# Binder design against Mth938-like domain-containing protein

The target is Mth938-like domain-containing protein.

Target sequence: MRQPPSIDAWGGGGFRVAGVWRPGSLLILDDQPRDWAVSALSDLTPEAFAEVFAAGGAVEFVLLGTGLNNALPPRPVRDALKAAGVGLEFMSTEAAARTYNVLASEGRRLAAALIAV

Starting binder: DEEEEEEDYSEAFREAARELNRFVRGLDRETDRREIFEEALRQLREARRRLSPRDFISFLIRFVNKMGRYMGEDDLRELLRALRR

Backbone model:
Amino acid sequence: MRQPPSIDAWGGGGFRVAGVWRPGSLLILDDQPRDWAVSALSDLTPEAFAEVFAAGGAVEFVLLGTGLNNALPPRPVRDALKAAGVGLEFMSTEAAARTYNVLASEGRRLAAALIAV
Amino acid sequence: DEEEEEEDYSEAFREAARELNRFVRGLDRETDRREIFEEALRQLREARRRLSPRDFISFLIRFVNKMGRYMGEDDLRELLRALRR
């Protein structure tokens, strides 16, 4: 039985996920929240998505929260995800958290990669 | 960047994205919730019919994001349930 986590709160440098506070940026992959060692969009590199790439094609889409404001991810990141056949949609972290909650609760399977605000 | 569609998407995707942007630009506080819901559902049904499954998921993500300022979470969830019917 699939139980994707909900993102109950964000801000203060972290997220509340399924009732548990998690400091720092958040990666949700295979419905599992994980620490994500990314502090800012400007420092984002393809290596930040190593776990996505390691999933061997099981991840079809990444929803990227870019921080306080929506911003275009660095070109190397966009190119690496495209080369791996992984879809990418990006928006502010708040918008991404809200969008993830709606889509995951209605049965969509996607990874979320959210830079803390 | 400012354009919400990429050159790699189909023409149908670009058309759907432009229609969504026009719809959102026309919304205000006086727009009736039922009218918003009905037009949202019409656009999603048309997009599902016209787009590849992958392009549809990308469109749906953008749709939920943009409409989140105009539809509450419960309305968005109900919209997605209606789409599955």

All structures and binding outcomes here are computed predictions, not experimental measurements.

## 1. R77T

Problem: Binder R77, in helix 5, hydrogen-bonds to target S105 and rests against target E106. Is the R77T mutant a weaker or stronger partner?

Solution: Far weaker, by prediction, so the starting binder remains the current lead. The mutant cannot be placed reliably, leaving its contacts unknown. Short, uncharged threonine may poorly replace a long, positive side chain near a glutamate.

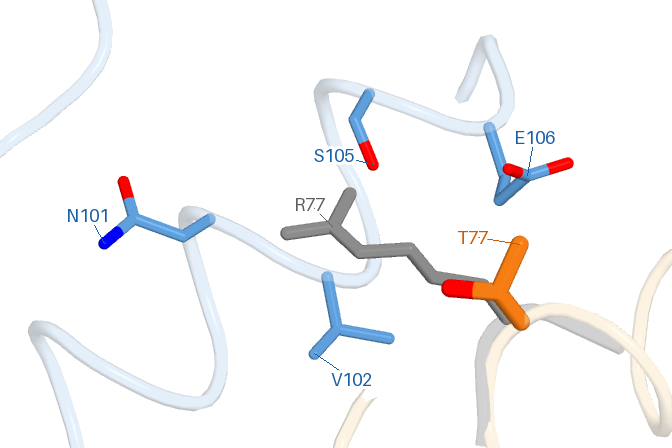
R77T overlaid on the earlier pose near target N101, V102, S105 and E106, with the old side chain gray, the new orange and target residues blue. Only one of the repeated predictions is pictured each time, with dashes for its possible hydrogen bonds; the text goes by what most predictions agree on, which may be fewer bonds.

## 2. D1E, I57F, L76N, L80Y

Problem: Binder D1 grazes target L72, while binder I57 (helix 4), L76 and L80 (helix 5) meet target F61, V102 and E106, respectively. Would this mutant lose grip?

Solution: Yes, its predicted grip loosens greatly, and it is dropped. Binder F57 adds target R108 and L110, and binder Y80 adds target V102, but binder R81 loses its salt bridge to target E106. Polar asparagine against target V102 may be costly, though no swap is isolated.

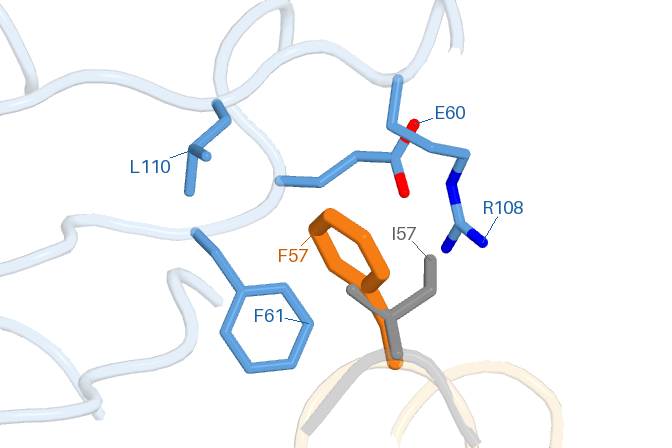
I57F with target E60, F61, R108 and L110.

## 3. F56Y, R62K, N65Y, E73Q

Problem: In binder helix 4, F56 has no steady contact, R62 salt-bridges target E89, and N65 meets target M91. Binder E73 brushes target R98 and V102. These swaps would impair recognition. True?

Solution: True, as modelled, so none is kept. Binder K62 retains the bridge, Y65 adds target A95, and Q73 hydrogen-bonds to target R98's backbone, while binder S58 loses packing against target E89. These contacts do not clearly explain the decline.

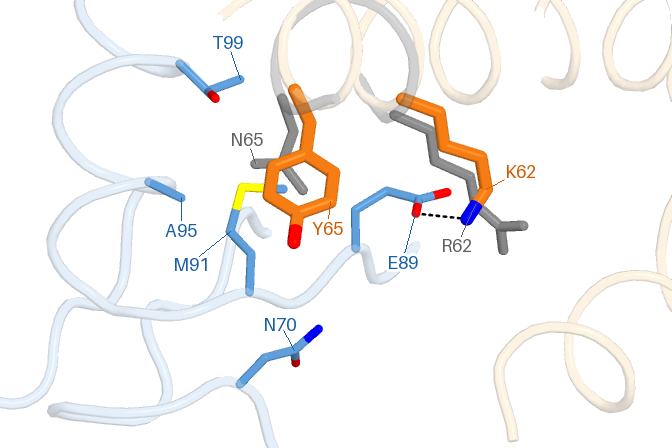
N65Y and R62K with target N70, E89, M91, A95 and T99.

## 4. I57F

Problem: Binder I57 lies against target F61, a strand residue. Does I57F alone make a weaker or stronger partner?

Solution: Stronger, the prediction says, and it becomes the current lead. Binder F57 contacts target F61 and R108, although binder S58 largely disengages. The broader aromatic ring probably covers this patch better, suggesting that mutant 2 suffers from its other swaps.

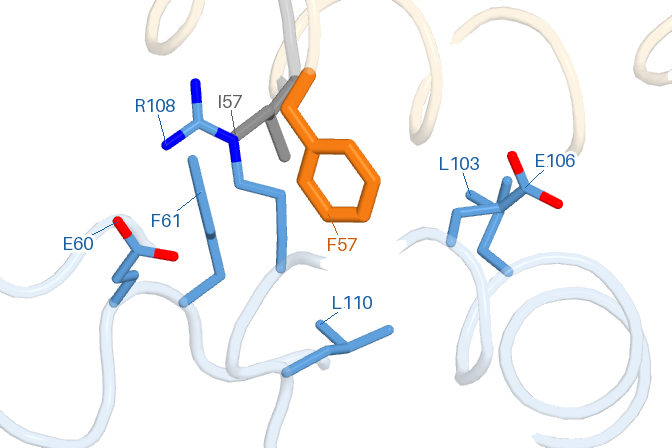
I57F with target E60, F61, L103, E106, R108 and L110.

## 5. E39G, S58I, N65S, R77K

Problem: In the binder, E39 (helix 3) has no steady contact, S58 (helix 4) grazes target F61 and E89, N65 meets target M91, and R77 hydrogen-bonds to target N101's backbone. Would this mutant lose grip?

Solution: No, predicted grip stays about the same, and the current lead stands. Binder I58 settles against target F61 and E89, and binder S65 keeps target M91. Hydrogen bonds lost from binder positions 9, 54 and 77 may offset the added packing.

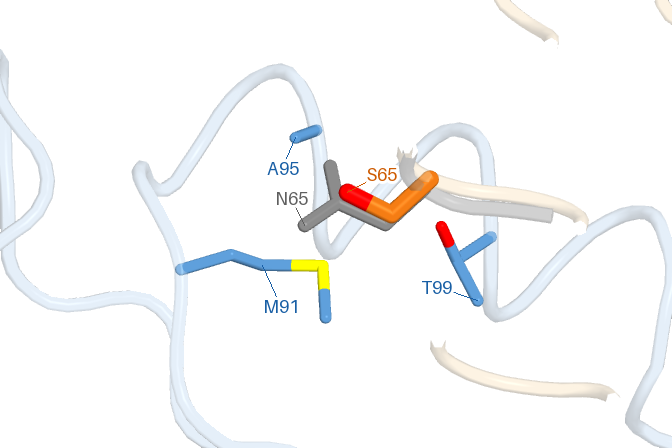
N65S with target M91, A95 and T99.

## 6. E5R

Problem: Binder E5, in helix 1, skims target R78 and L88. E5R would impair recognition. True?

Solution: Not true; predicted recognition stays steady, and the swap is not kept. Binder R5 touches target F90 and hydrogen-bonds to its backbone, while binder E4 salt-bridges target R78. These contacts near the binder's tip apparently add little.

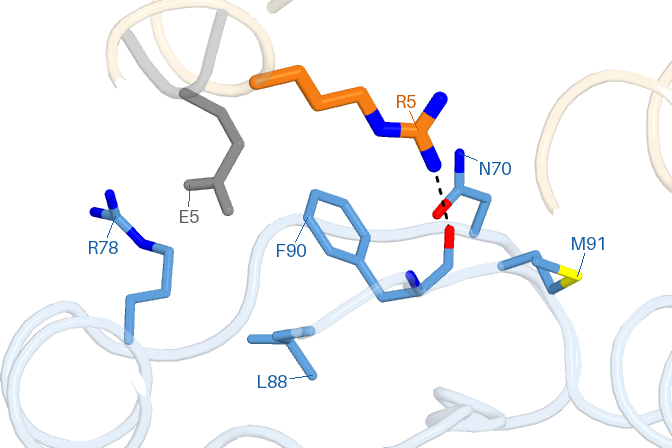
E5R with target N70, R78, L88, F90 and M91.

## 7. R29A, P53S, S58I, R77K

Problem: In the binder, loop residue R29 has no steady contact, and the backbone of P53 (helix 4) hydrogen-bonds to target R108. Binder S58 grazes target F61 and E89, and binder R77 bonds to target N101's backbone. Is this mutant a weaker or stronger partner?

Solution: Stronger, as computed, and all four swaps enter the current lead. Binder S53 adds a side-chain hydrogen bond to target R108, I58 nestles against target F61 and E89, and F57 gains target L103 and L110. Binder K77 makes only glancing contact. Mutant 5 shares S58I and R77K without improving, which hints at P53S but does not isolate it.

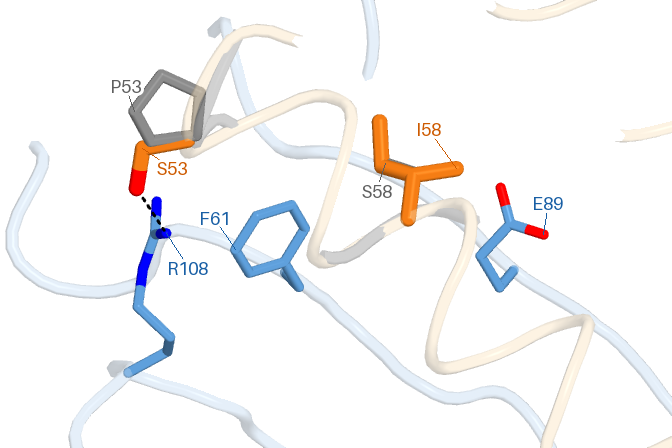
S58I and P53S with target F61, E89 and R108.

## 8. D1E, E4F, R54L, I58L

Problem: Binder D1 and E4 brush target R75. In binder helix 4, R54 meets target F61, and I58 meets target F61 and E89. Would this mutant lose grip?

Solution: Yes, its modelled grip loosens, and it is dropped. Binder E1 and F4 make no steady contact, L54 keeps target F61, and L58 trades target E89 for G87. Binder S53 loses its backbone bond to target R108, so helix 4 may sit less well.

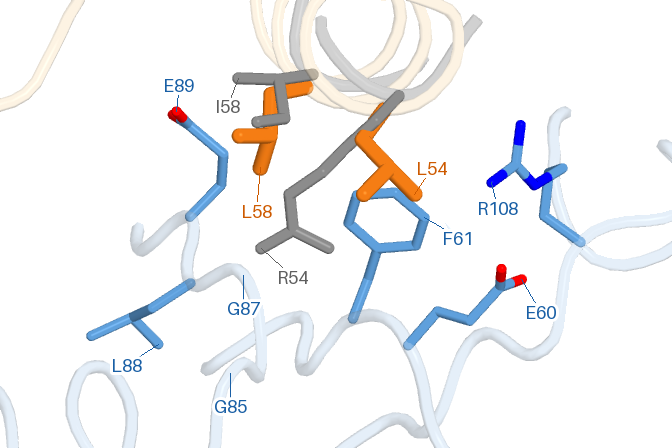
R54L and I58L with target F61, G87, E89, R108 and neighbours.

## 9. N65D

Problem: Binder N65, in helix 4, leans on target M91. N65D would impair recognition. True?

Solution: Not true; computed recognition holds steady, and the current lead keeps asparagine. Binder D65 still meets target M91, probably because aspartate has nearly the same shape.

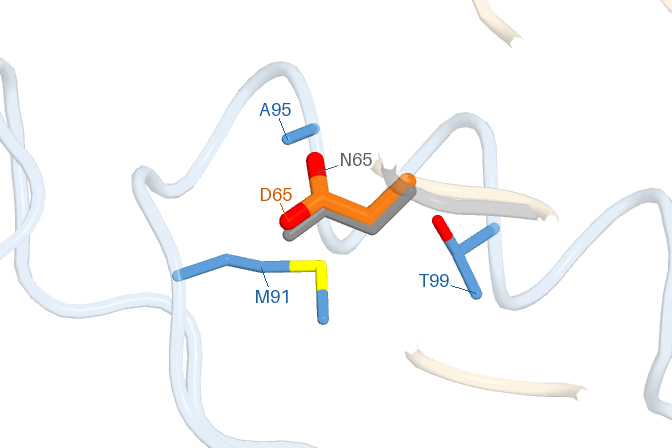
N65D with target M91, A95 and T99.

## 10. D1Y, S53Q, L60W, L80Y

Problem: In the binder, D1 grazes target R75 and R78, S53 hydrogen-bonds to target R108, L60 (helix 4) meets target L103, and L80 meets target E106. Is this mutant a weaker or stronger partner?

Solution: Far weaker, by prediction, and it is discarded. Binder W60 gains a hydrogen bond to target E106, but Y1 has no steady contact, Q53 only skims target R108, and F57 loses target L103 and L110. The added bulk may collectively unseat helix 4.

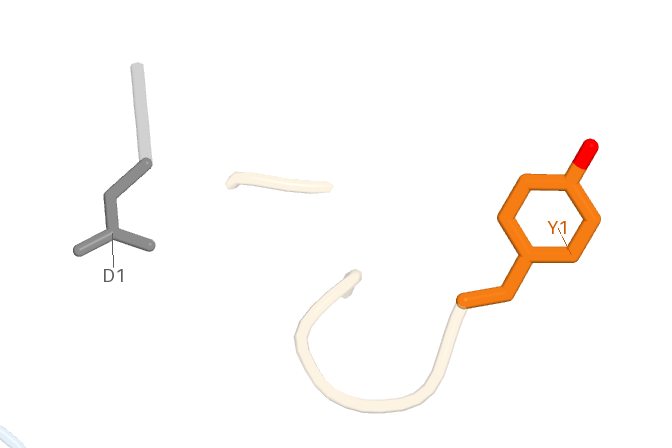
D1Y, with the old binder overlaid on the new pose and no target residue near enough to draw.

## 11. D8H

Problem: Binder D8, in helix 1, forms a salt bridge with target K82. Would the D8H mutant lose grip?

Solution: No, expected grip is about the same, and the current lead stays. Binder H8 only brushes target K82. The lost bridge probably contributes little, as is common where water competes for the charges.

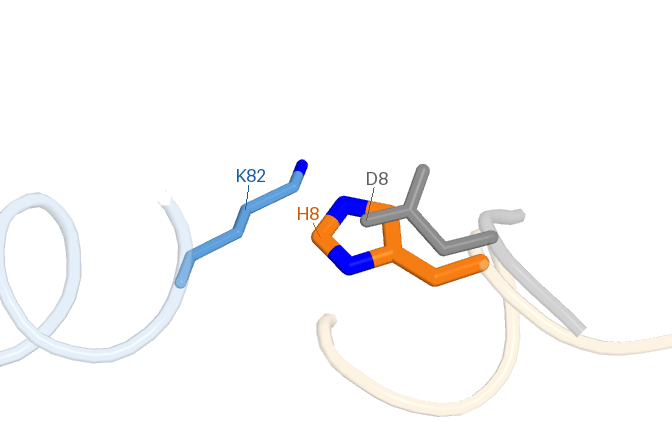
D8H with target K82.

## 12. R62K

Problem: Binder R62 lies along target E89 and salt-bridges it. R62K would impair recognition. True?

Solution: Not true; modelled recognition hardly changes, and arginine stays. Binder K62 preserves both interactions, suggesting that either positive side chain serves and that this swap alone does not explain mutant 3.

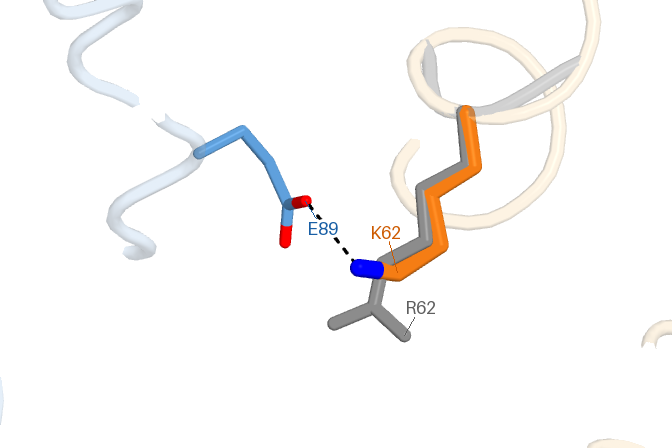
R62K with target E89.

## 13. V64H

Problem: Binder V64, in helix 4, sits against T99, V102 and L103 of a target helix. Is the V64H mutant a weaker or stronger partner?

Solution: Far weaker, as computed, so valine stays. Binder H64 hydrogen-bonds to target T99 and reaches target R98 but loses target L103, while binder S53 loses its backbone bond to target R108. A larger, polar ring likely fits this mostly hydrophobic patch poorly.

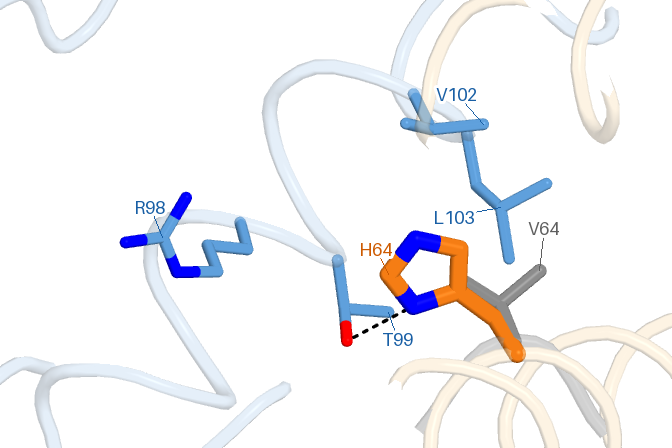
V64H with target R98, T99, V102 and L103.

## 14. E5R

Problem: In the current lead, binder E5 lightly touches target R78 and F90. Would E5R loosen the grip in this setting?

Solution: No, predicted grip stays level, and the swap is again left out. Binder R5 finds no steady partner, suggesting that this position matters little.

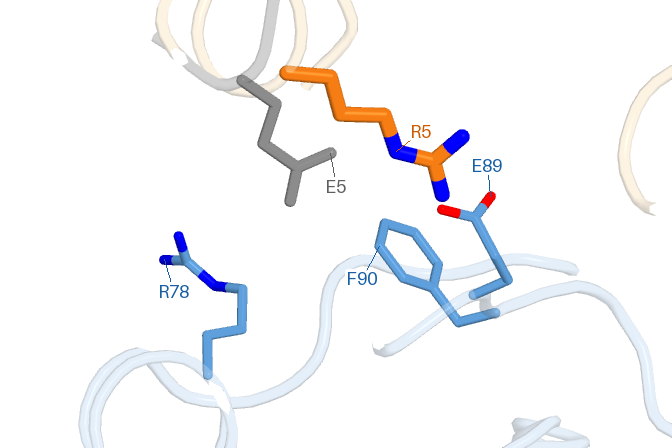
E5R with target R78, E89 and F90.

## 15. I58K, R62K, E73Y, L80N

Problem: In the binder, I58 meets target F61 and E89, R62 salt-bridges target E89, E73 (helix 5) grazes target N101 and V102, and L80 meets target E106. These swaps would impair recognition. True?

Solution: True, by prediction, so none is kept. Both lysines retain the old contacts, and binder Y73 lies against target N101 and V102. Binder N80 trades its packing for a hydrogen bond to target S105, and binder S53 stops bonding to target R108. These losses may outweigh the gains.

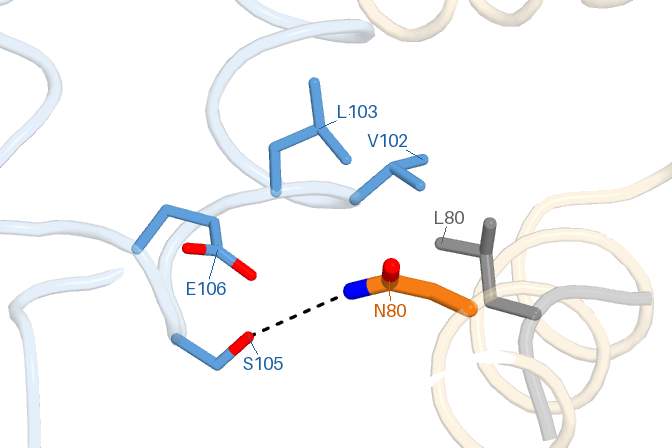
L80N with target V102, L103, S105 and E106.

## 16. I58V

Problem: Binder I58 rests on target strand residues F61 and E89. Is the I58V mutant a weaker or stronger partner?

Solution: Neither, as modelled, and isoleucine stays. The shorter binder V58 loses target E89 but keeps target F61, perhaps the more useful contact for a hydrophobic side chain.

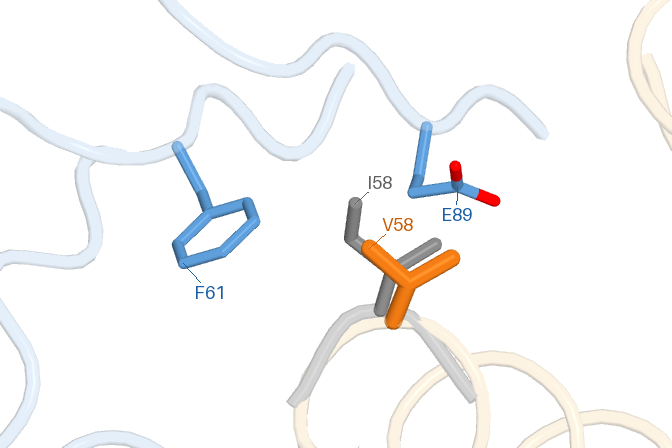
I58V with target F61 and E89.

## 17. R54L, R62V, E73Y, L76V

Problem: In the binder, R54 meets target F61, R62 salt-bridges target E89, E73 skims target N101 and V102, and L76 meets target V102. Would this mutant lose grip?

Solution: Yes, its computed grip loosens sharply, and it is dropped. Binder L54 keeps target F61 and Y73 meets target R98 and V102, but binder V62 loses target E89 and V76 scarcely reaches target V102. The missing bridge and thinner packing are plausible causes, neither tested alone.

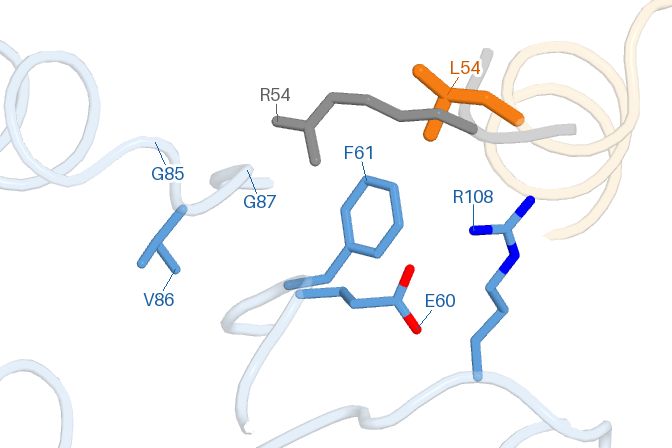
R54L with target E60, F61, G85, V86, G87 and R108.

## 18. D1L

Problem: Binder D1, in the terminal loop, grazes target R75 and R78. D1L would impair recognition. True?

Solution: Not true; predicted recognition stays steady, and the current lead stands. Binder L1 merely brushes target N70 and F90, probably too lightly to matter.

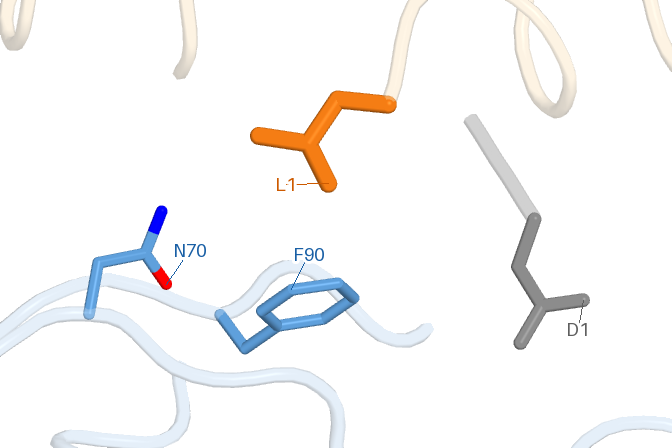
D1L near target N70 and F90, with the old binder overlaid on the new pose.

## The final design and what the target wants

The best design is mutant 7, which carries R29A, P53S, I57F, S58I and R77K. It is predicted to be a far better partner than the starting binder, with a confidently modelled interface.

Final binder: DEEEEEEDYSEAFREAARELNRFVRGLDAETDRREIFEEALRQLREARRRLSSRDFFIFLIRFVNKMGRYMGEDDLKELLRALRR

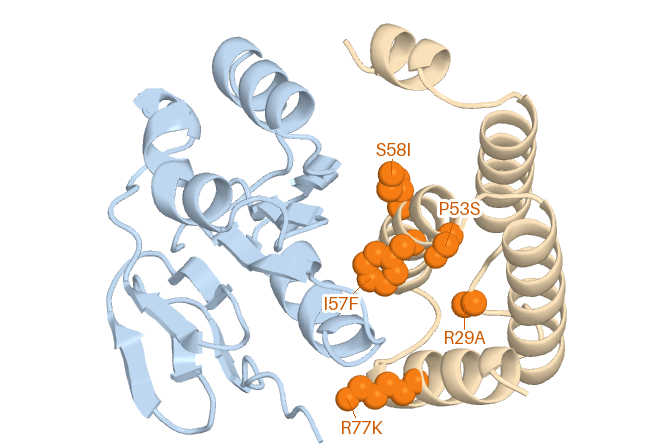
The final complex, with the target pale blue, the binder pale orange and side chains that differ from the start as orange spheres.

The predictions favor a hydrophobic face on binder helix 4. Aromatic F57, the only swap to help in isolation, spans target F61, L103, R108 and L110. Binder position 58 accepts isoleucine or valine against target F61, binder L60 and I61 cover target L103, and compact binder V64 suits target T99, V102 and L103.

Around this face, the favored design pairs binder S53 with target R108 and a positive side chain at binder position 62 with target E89. On binder helix 5, L76 covers target V102, while L80 and R84 engage target E106. Binder positions 1, 5, 8 and 65 tolerate the single swaps tried.

The predictions argue against histidine at binder position 64 and threonine at 77, where arginine or lysine serves. Mutants replacing binder R54, L60, L76 or L80 also fare worse, though always alongside other swaps. An extra hydrogen bond appears to be a poor trade for disturbed hydrophobic packing.